User: My target is a bacterial gene transfer agent family protein: MMKTGQTRHICFDIGETQFPIRPKMALICQIEDEICGLPQLLQKLRGGEWTLCDLVTLVHIILAEEGASYDYYELGDHILAAGSSVYHEKVTAFIALCLGESFRKE

The starting design is a 72-residue minibinder: SEEEIREMIEKILKLIDEIEAITKDEEDKEDLEFTRGLLEKKLEDPSIPVTPKILSVMYAYYEAMYEEDKNN

The predicted pose of the binder on its target:
Amino acid sequence: MMKTGQTRHICFDIGETQFPIRPKMALICQIEDEICGLPQLLQKLRGGEWTLCDLVTLVHIILAEEGASYDYYELGDHILAAGSSVYHEKVTAFIALCLGESFRKE
Amino acid sequence: SEEEIREMIEKILKLIDEIEAITKDEEDKEDLEFTRGLLEKKLEDPSIPVTPKILSVMYAYYEAMYEEDKNN
């Protein structure tokens, strides 16, 4: 049961396995190092400037940092099977969470 | 500028101290220690690649964490 006032995770569903992932600074830094700055990334995700490979790469990084090591191509197959729009929504929400958007009350 | 970076780092380190004082979450404590270590290394070694962009992200993220933790 979720606690009131805590929405600090995004649940990534890979096959039948759920991964509740919350931001950590190590993960944030890794995304910035390997992809691009998070504000820029969020803008691209919201503006439709992304590819399937971008989603697979981001989910792969996110899961690996949290200890879930999937083969890159197997992960790609799961994302294709579920539909890229599902993962686009989840990744976009995750990047927004990393920037503190869902925490802010003011 | 290096002075702006130092000022941002000091603000973030103070914020980390404040969160550590109230948090009960071990994963958050580990995350805070990671960030503290990185920022302290940057203060000692200017060649470490910590930019104003990532510092802004750090501050926004931890400010949000602090406000959420205060309300719980």

How does it sit?

Model: All structures and outcomes here are computed predictions, with no binding measurements behind them. The binder rests its second and third helices against the target. Its F34, T35, M58, Y61 and Y62 surround target M25, while I54 and V57 cover neighbouring surface. On the polar side, binder D25, E27 and D28 form salt bridges with target R22, and D28 also reaches R8.

User: Binder E27 pairs with target R22, and binder D31 lies against K24 and hydrogen-bonds to the M25 backbone. What would you anticipate from E27D with D31E?

Model: A steep decline in predicted binding, with no reliable pose. Both charges are kept, so side-chain length probably matters at one or both positions.

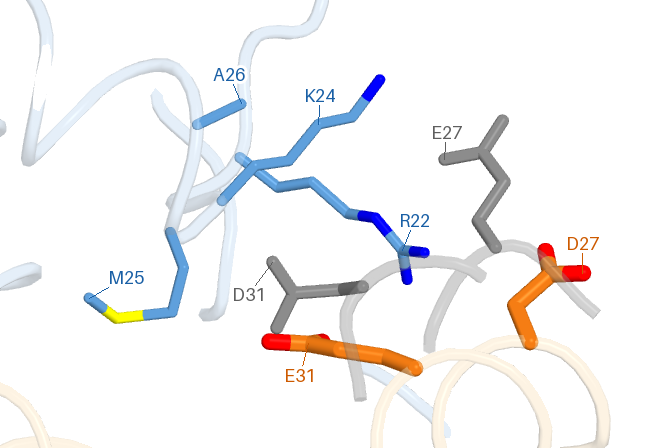
D31E and E27D near target R22, K24 and M25, with old side chains gray, new ones orange and target residues blue. These views use one predicted model apiece and draw its polar contacts as dashes; only those that persist from model to model count as bonds in the text.

User: Is a candidate with E33A, I48V and A60G a better binder? Of these, only A60 meets the target, grazing L99 and G100.

Model: Yes, it is predicted to be better, and it becomes the parent sequence. G60 grazes target L99 and R104, and the others still make no lasting contact, which leaves the gain unexplained.

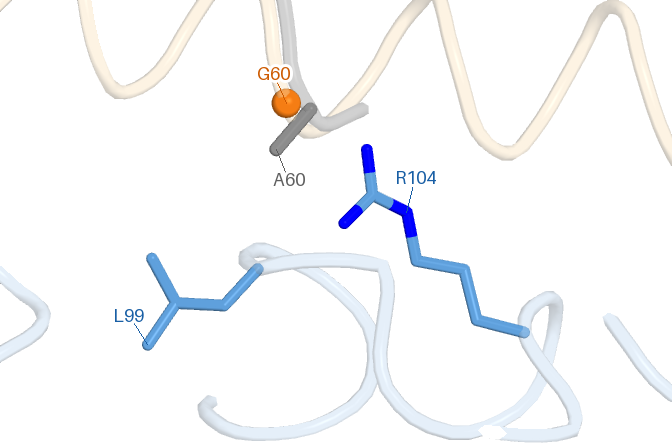
A60G beside target L99 and R104.

User: D28 bridges target R8 and R22, and I54 rests on C29 and E32. Verdict on D28H with I54L?

Model: Beneficial in the prediction, so both carry forward. H28 hydrogen-bonds to target R22, and L54 keeps C29. Binder E68 gains a hydrogen bond to the R8 backbone and Y61 another to the M25 backbone, though T35 leaves M25. The binder may be settling into a better position, but neither substitution can be credited alone.

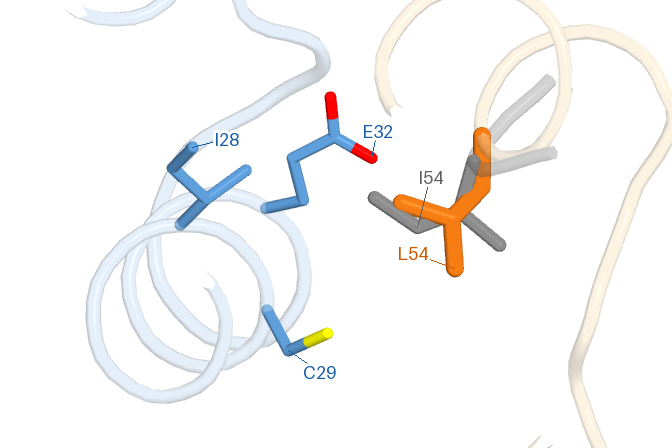
I54L beside target I28, C29 and E32.

User: F34 covers target M25 and A26, L54 meets C29, and M58 meets M25. What should I expect from F34L, L54Y and M58K?

Model: A large predicted decline, without a dependable pose. Shrinking one side chain, enlarging another and adding a charge beside M25 probably spoils the hydrophobic fit.

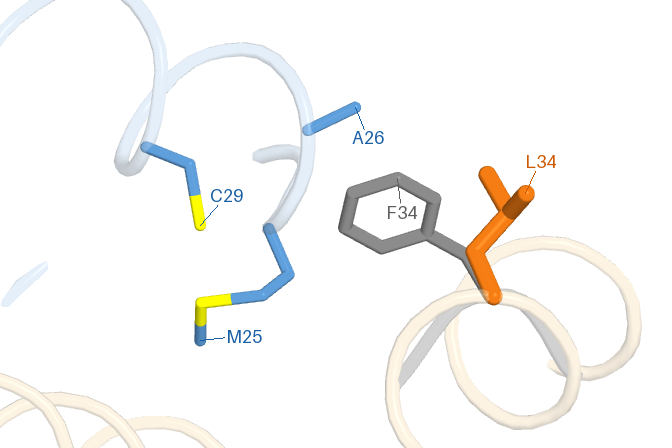
F34L overlaid on the parent's pose, near target M25, A26 and C29.

User: Does I5V with Y61H beat the parent sequence? I5 has no lasting contact. Y61 touches target P23 through M25, I28 and C98, with backbone hydrogen bonds to P23 and M25.

Model: No, they are predicted to be on par, so the parent stays. H61 gives up those bonds and C98, and L54 loses C29, but E68 gains a salt bridge to target R22. The changes may offset each other.

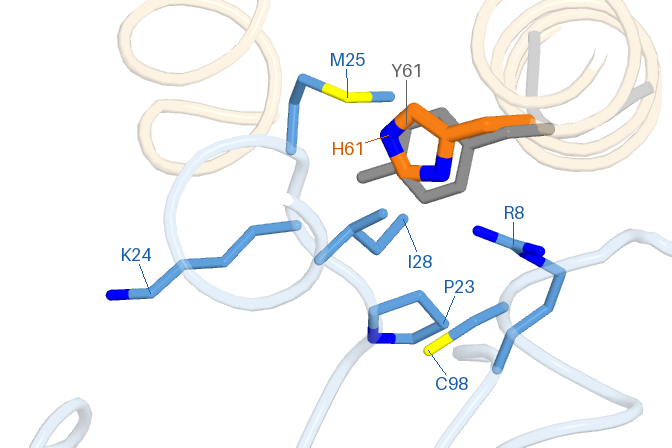
Y61H among target P23, K24, M25, I28 and C98.

User: Verdict on Y61H, at that same site, with E7A and E10Y, where neither glutamate holds the target?

Model: Neutral in the model, and not kept. H61 contacts target P23, K24 and M25, and E68 again reaches R22. The tyrosine's hydrogen bonds appear dispensable when a smaller ring takes its place.

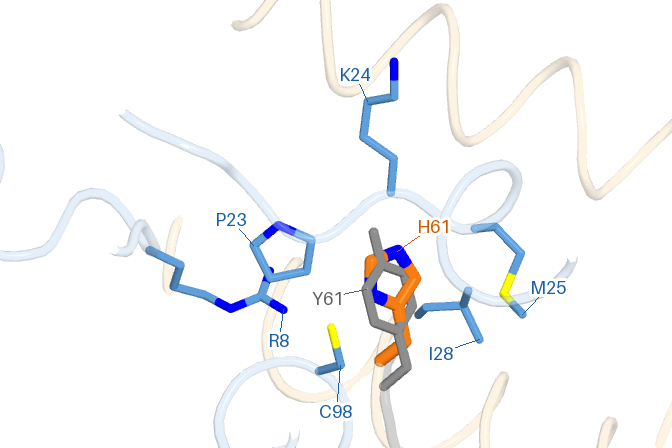
Y61H near target P23, K24, M25 and I28.

User: V57 sits against target P39 and L99, while E67 grazes F103. What would V57A with E67D do?

Model: Predicted binding falls sharply. A57 only brushes L99, and D67 has no lasting contact. Alanine likely leaves a hydrophobic patch underfilled, though E67D may contribute.

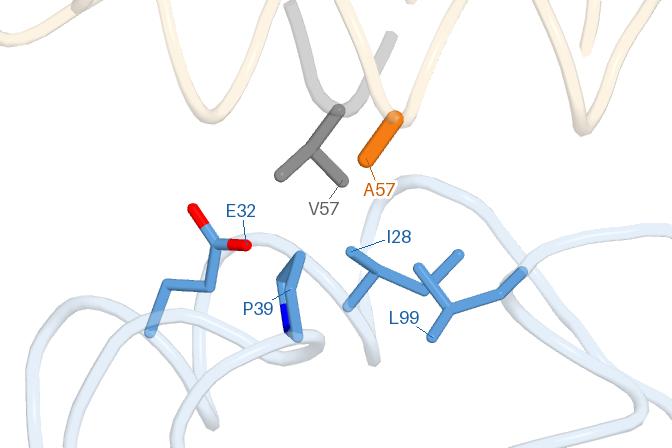
V57A near target P39 and L99.

User: Is F34K with A64D an advance on the parent sequence? F34 covers target M25 and A26, and A64 lightly touches R8, G100 and F103.

Model: No, it is predicted to be far poorer, with no convincing pose. Burying charges where nonpolar side chains sat is a plausible cause.

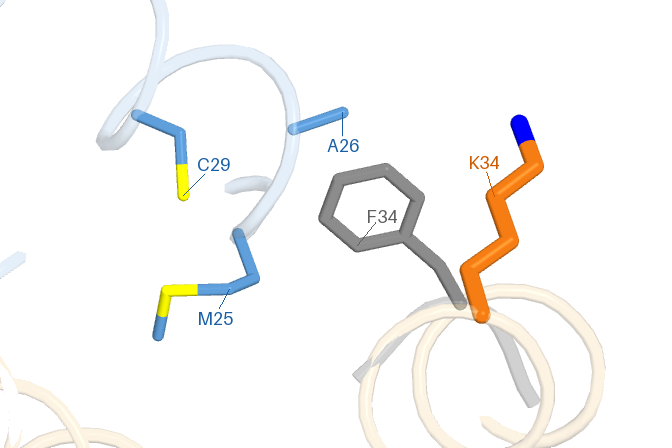
F34K overlaid on the parent's pose, near target M25, A26 and C29.

User: I12 and Y59 make no lasting target contact, and Y61 occupies its site by target P23 and M25. Verdict on I12V, Y59L and Y61H?

Model: Beneficial, as computed, and this becomes the parent sequence. H61 touches target P23, K24, M25 and I28, and E68 gains the R22 salt bridge. Y61H gave no net gain in its earlier combinations, so V12 or L59 may help indirectly, though the contacts do not show how.

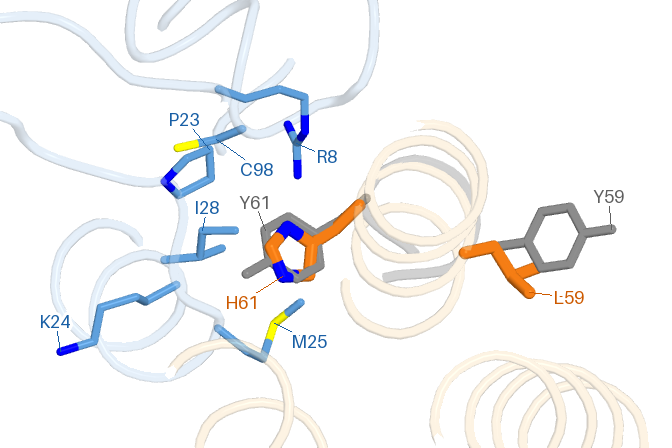
Y61H and Y59L, with target P23, K24, M25 and I28.

User: L38 grazes target C29 and M58 meets M25. E68 bridges R8 and R22 and hydrogen-bonds to the R8 backbone. What do you expect of L38Y, M58V and E68Q?

Model: A severe predicted decline, leaving no reliable pose. Glutamine cannot form salt bridges, and valine may fall short of M25; either could be responsible, as could the bulkier Y38.

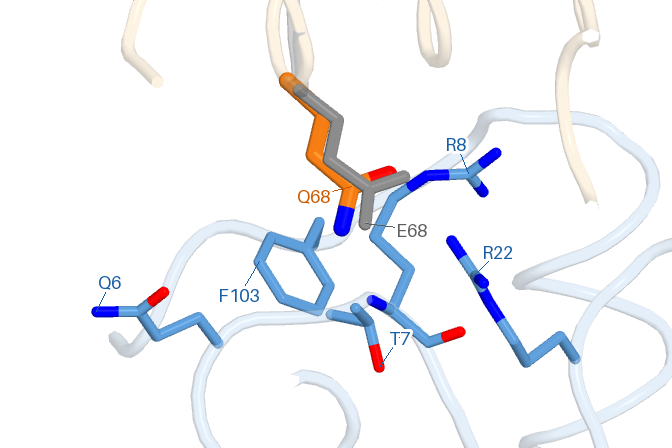
E68Q overlaid on the parent's pose, near target R8 and R22.

User: Do D31I, M65Q and E68D make a better binder? D31 holds the target's M25 backbone, M65 brushes R8, and E68 spans both arginines.

Model: No, a much poorer one in the prediction, with no trustworthy pose. Isoleucine's side chain cannot hydrogen-bond, and aspartate may be too short to span the arginines.

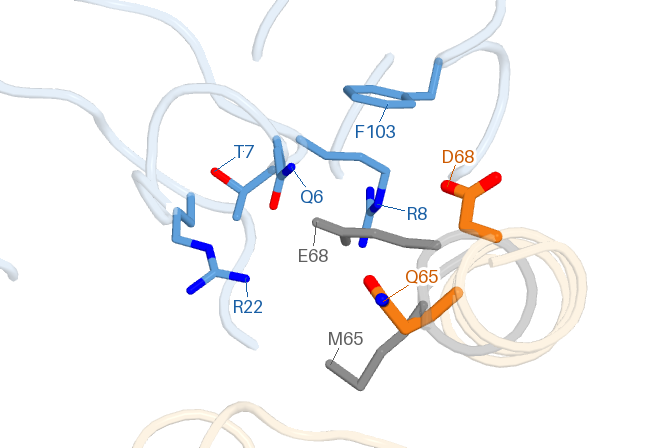
E68D and M65Q overlaid on the parent's pose, near target R8 and R22.

User: Verdict on F34D, L38F and E68Q? The parent residues touch target M25 and A26, C29, and the two arginines, respectively.

Model: Strongly detrimental in the model, which finds no dependable pose. The candidate adds charge beside a hydrophobic surface and removes it beside the arginines, and both probably hurt.

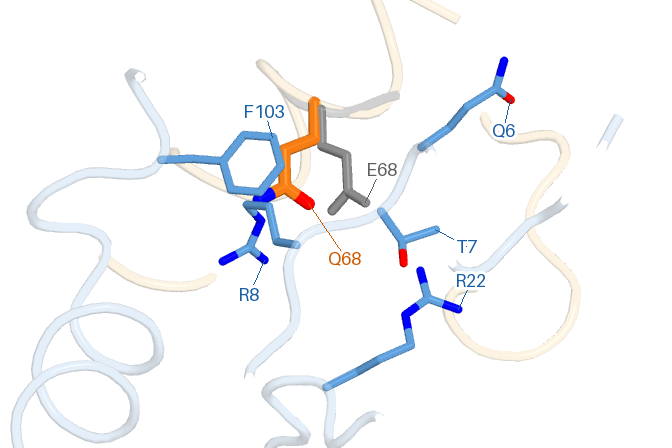
E68Q overlaid on the parent's pose, beside target T7, R8 and R22.

User: L38 skims target C29, and H61 nestles against P23, K24, M25 and I28. What would follow from L38K with H61D?

Model: A large drop in predicted binding, with no credible pose. Aspartate likely suits the largely nonpolar site poorly, although the lysine's effect cannot be separated.

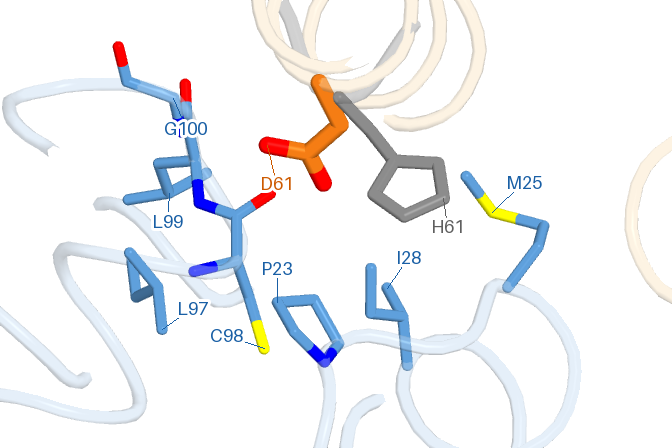
H61D overlaid on the parent's pose, near target P23, M25 and I28.

User: Does a candidate with F34Y, H61V and A64E outdo the parent sequence? F34 and H61 flank target M25, and A64 grazes R8 and G100.

Model: No, it is predicted to be far poorer. Y34 keeps its contacts and adds target C29, but V61 loses K24 and I28. E64 bridges R8, while E68 loses its backbone bond there. Valine may underfill its site, and the new glutamate may compete with E68.

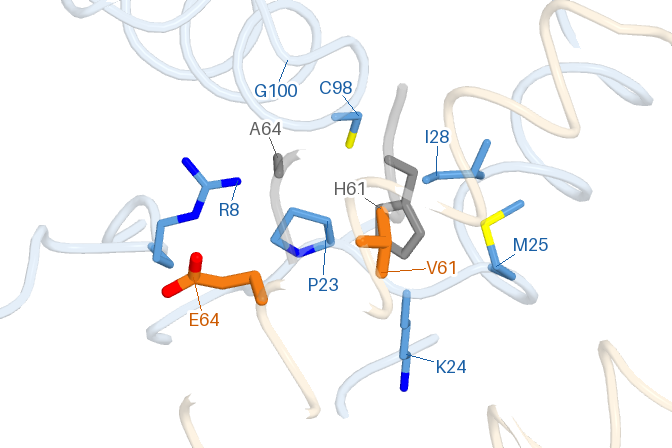
H61V and A64E near target R8, P23, K24, M25 and I28.

User: L54 rests on target C29, A64 brushes R8 and G100, and E68 holds R8 and R22. Verdict on L54M, A64W and E68D?

Model: Heavily detrimental, as predicted. W64 lies against target R8, P23 and F103, but M54 only skims C29 and E32. D68 keeps the R8 salt bridge while losing R22 and the backbone bond. The added bulk apparently cannot make up for those losses, and may cause some.

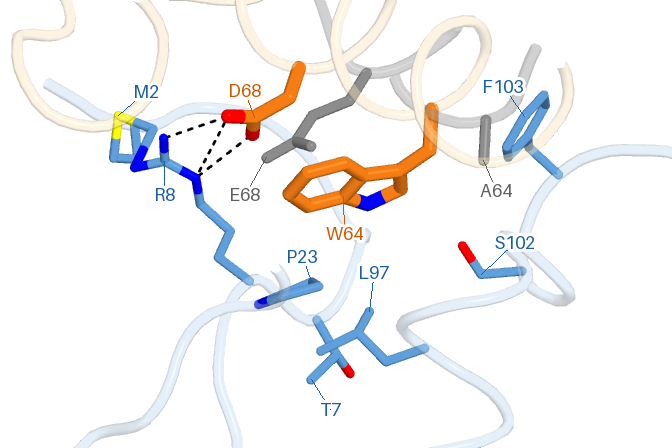
E68D and A64W near target R8, P23 and F103.

User: Binder D25 pairs with target R22, V57 meets P39 and L99, and H61 sits by P23 and I28. What would you anticipate from D25S, V57N and H61V?

Model: A steep predicted decline, and no reliable pose. Likely costs include the lost charge, a polar amide on a hydrophobic patch and the missing ring.

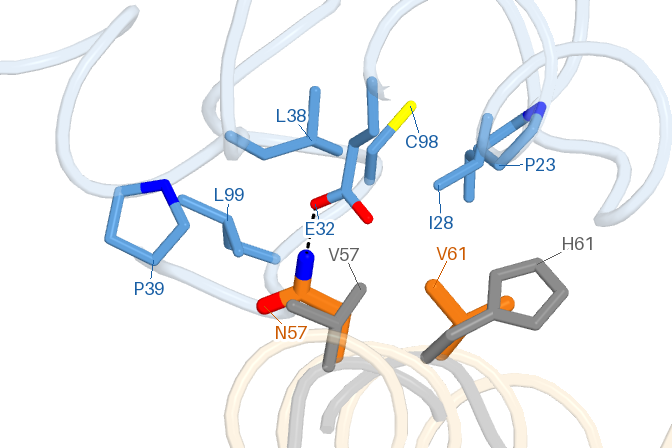
H61V and V57N overlaid on the parent's pose, near target P23, I28, P39 and L99.

User: Is the H28D, H61Y and D69E version better? H28 hydrogen-bonds to target R22, H61 lies along P23 through M25 and I28, and D69 has no lasting contact.

Model: No, it is predicted to be much poorer, although two substitutions restore starting residues. D28 regains both arginine salt bridges, and Y61 regains C98 and the P23 backbone bond. E68, however, loses R22 and the R8 backbone bond. The histidines may work partly by letting E68 engage.

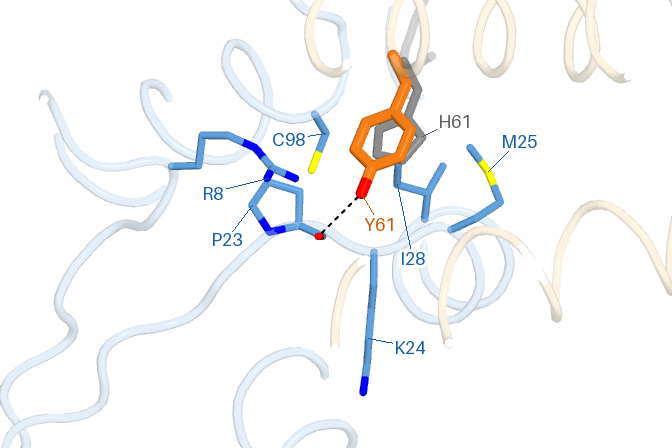
H61Y among target P23, M25, I28 and C98.

User: Verdict on E27M, F34L and E68D? E27 pairs with target R22, F34 covers M25 and A26, and E68 bridges R8 and R22.

Model: Detrimental in the prediction. M27 lies against target R22 and D68 against R8, neither with a salt bridge, and L34 makes no lasting contact. Lost charge pairing and shorter reach probably both count.

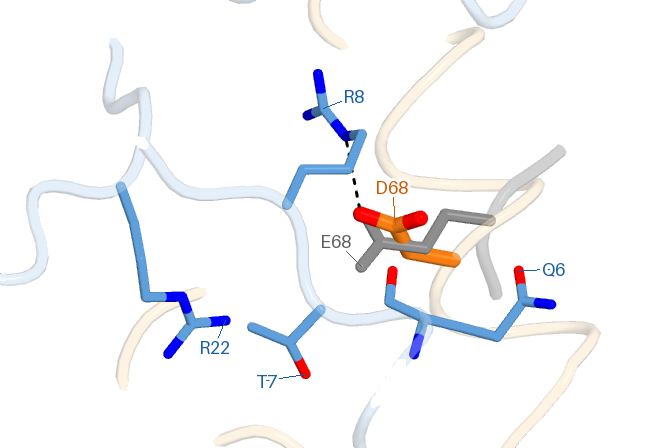
E68D near target R8 and R22.

User: D31 bonds to the target's M25 backbone, A64 grazes R8 and G100, and E68 holds both arginines. What would D31N, A64V and E68D bring?

Model: A large decline in predicted binding, with no convincing pose. Modest changes in charge, bulk and length may together disturb a closely fitted region.

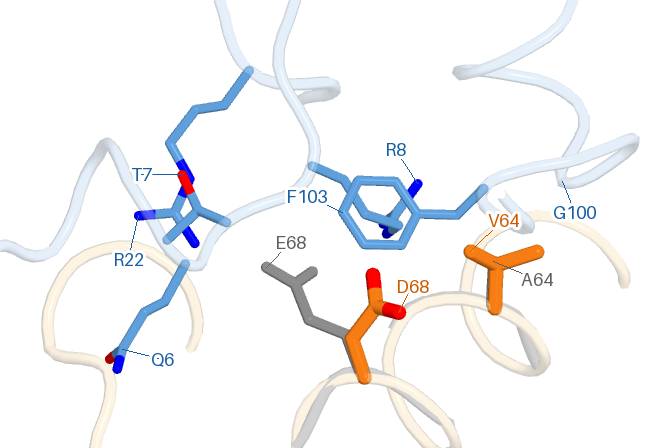
E68D and A64V overlaid on the parent's pose, near target R8, R22 and G100.

User: Which design comes out best overall?

Model: The one carrying I12V, D28H, E33A, I48V, I54L, Y59L, A60G and Y61H. It is predicted to bind far better than the start, with a confidently modelled interface.

Its sequence is: SEEEIREMIEKVLKLIDEIEAITKDEEHKEDLAFTRGLLEKKLEDPSVPVTPKLLSVMLGHYEAMYEEDKNN

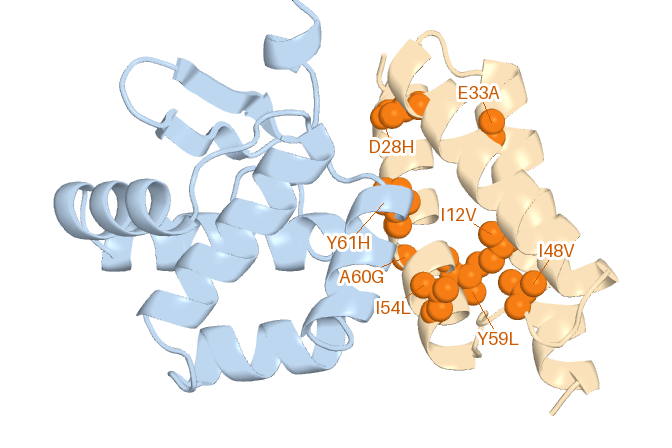
The final complex, with the target pale blue, the binder pale orange and side chains that differ from the start as orange spheres.

User: So what does this target want from a binder?

Model: The predictions favor hydrophobic cover around target M25, from binder F34, M58 and Y62, with leucine at 54 against C29 and valine at 57 against P39 and L99. Position 61 suits a ring, histidine in the best design, and aspartate at 31 holds the target's M25 backbone.

For the target's R8 and R22, they favor a full-length glutamate at binder position 68, supported at R22 by D25, E27 and H28. More charge is not automatically helpful, since candidates with acids introduced at 28 or 64 fare poorly.

They disfavor charged or shortened side chains in the hydrophobic patch, anything larger than alanine at 64, and shortening or neutralizing E68. Because every candidate combines substitutions, each single-position preference remains an inference.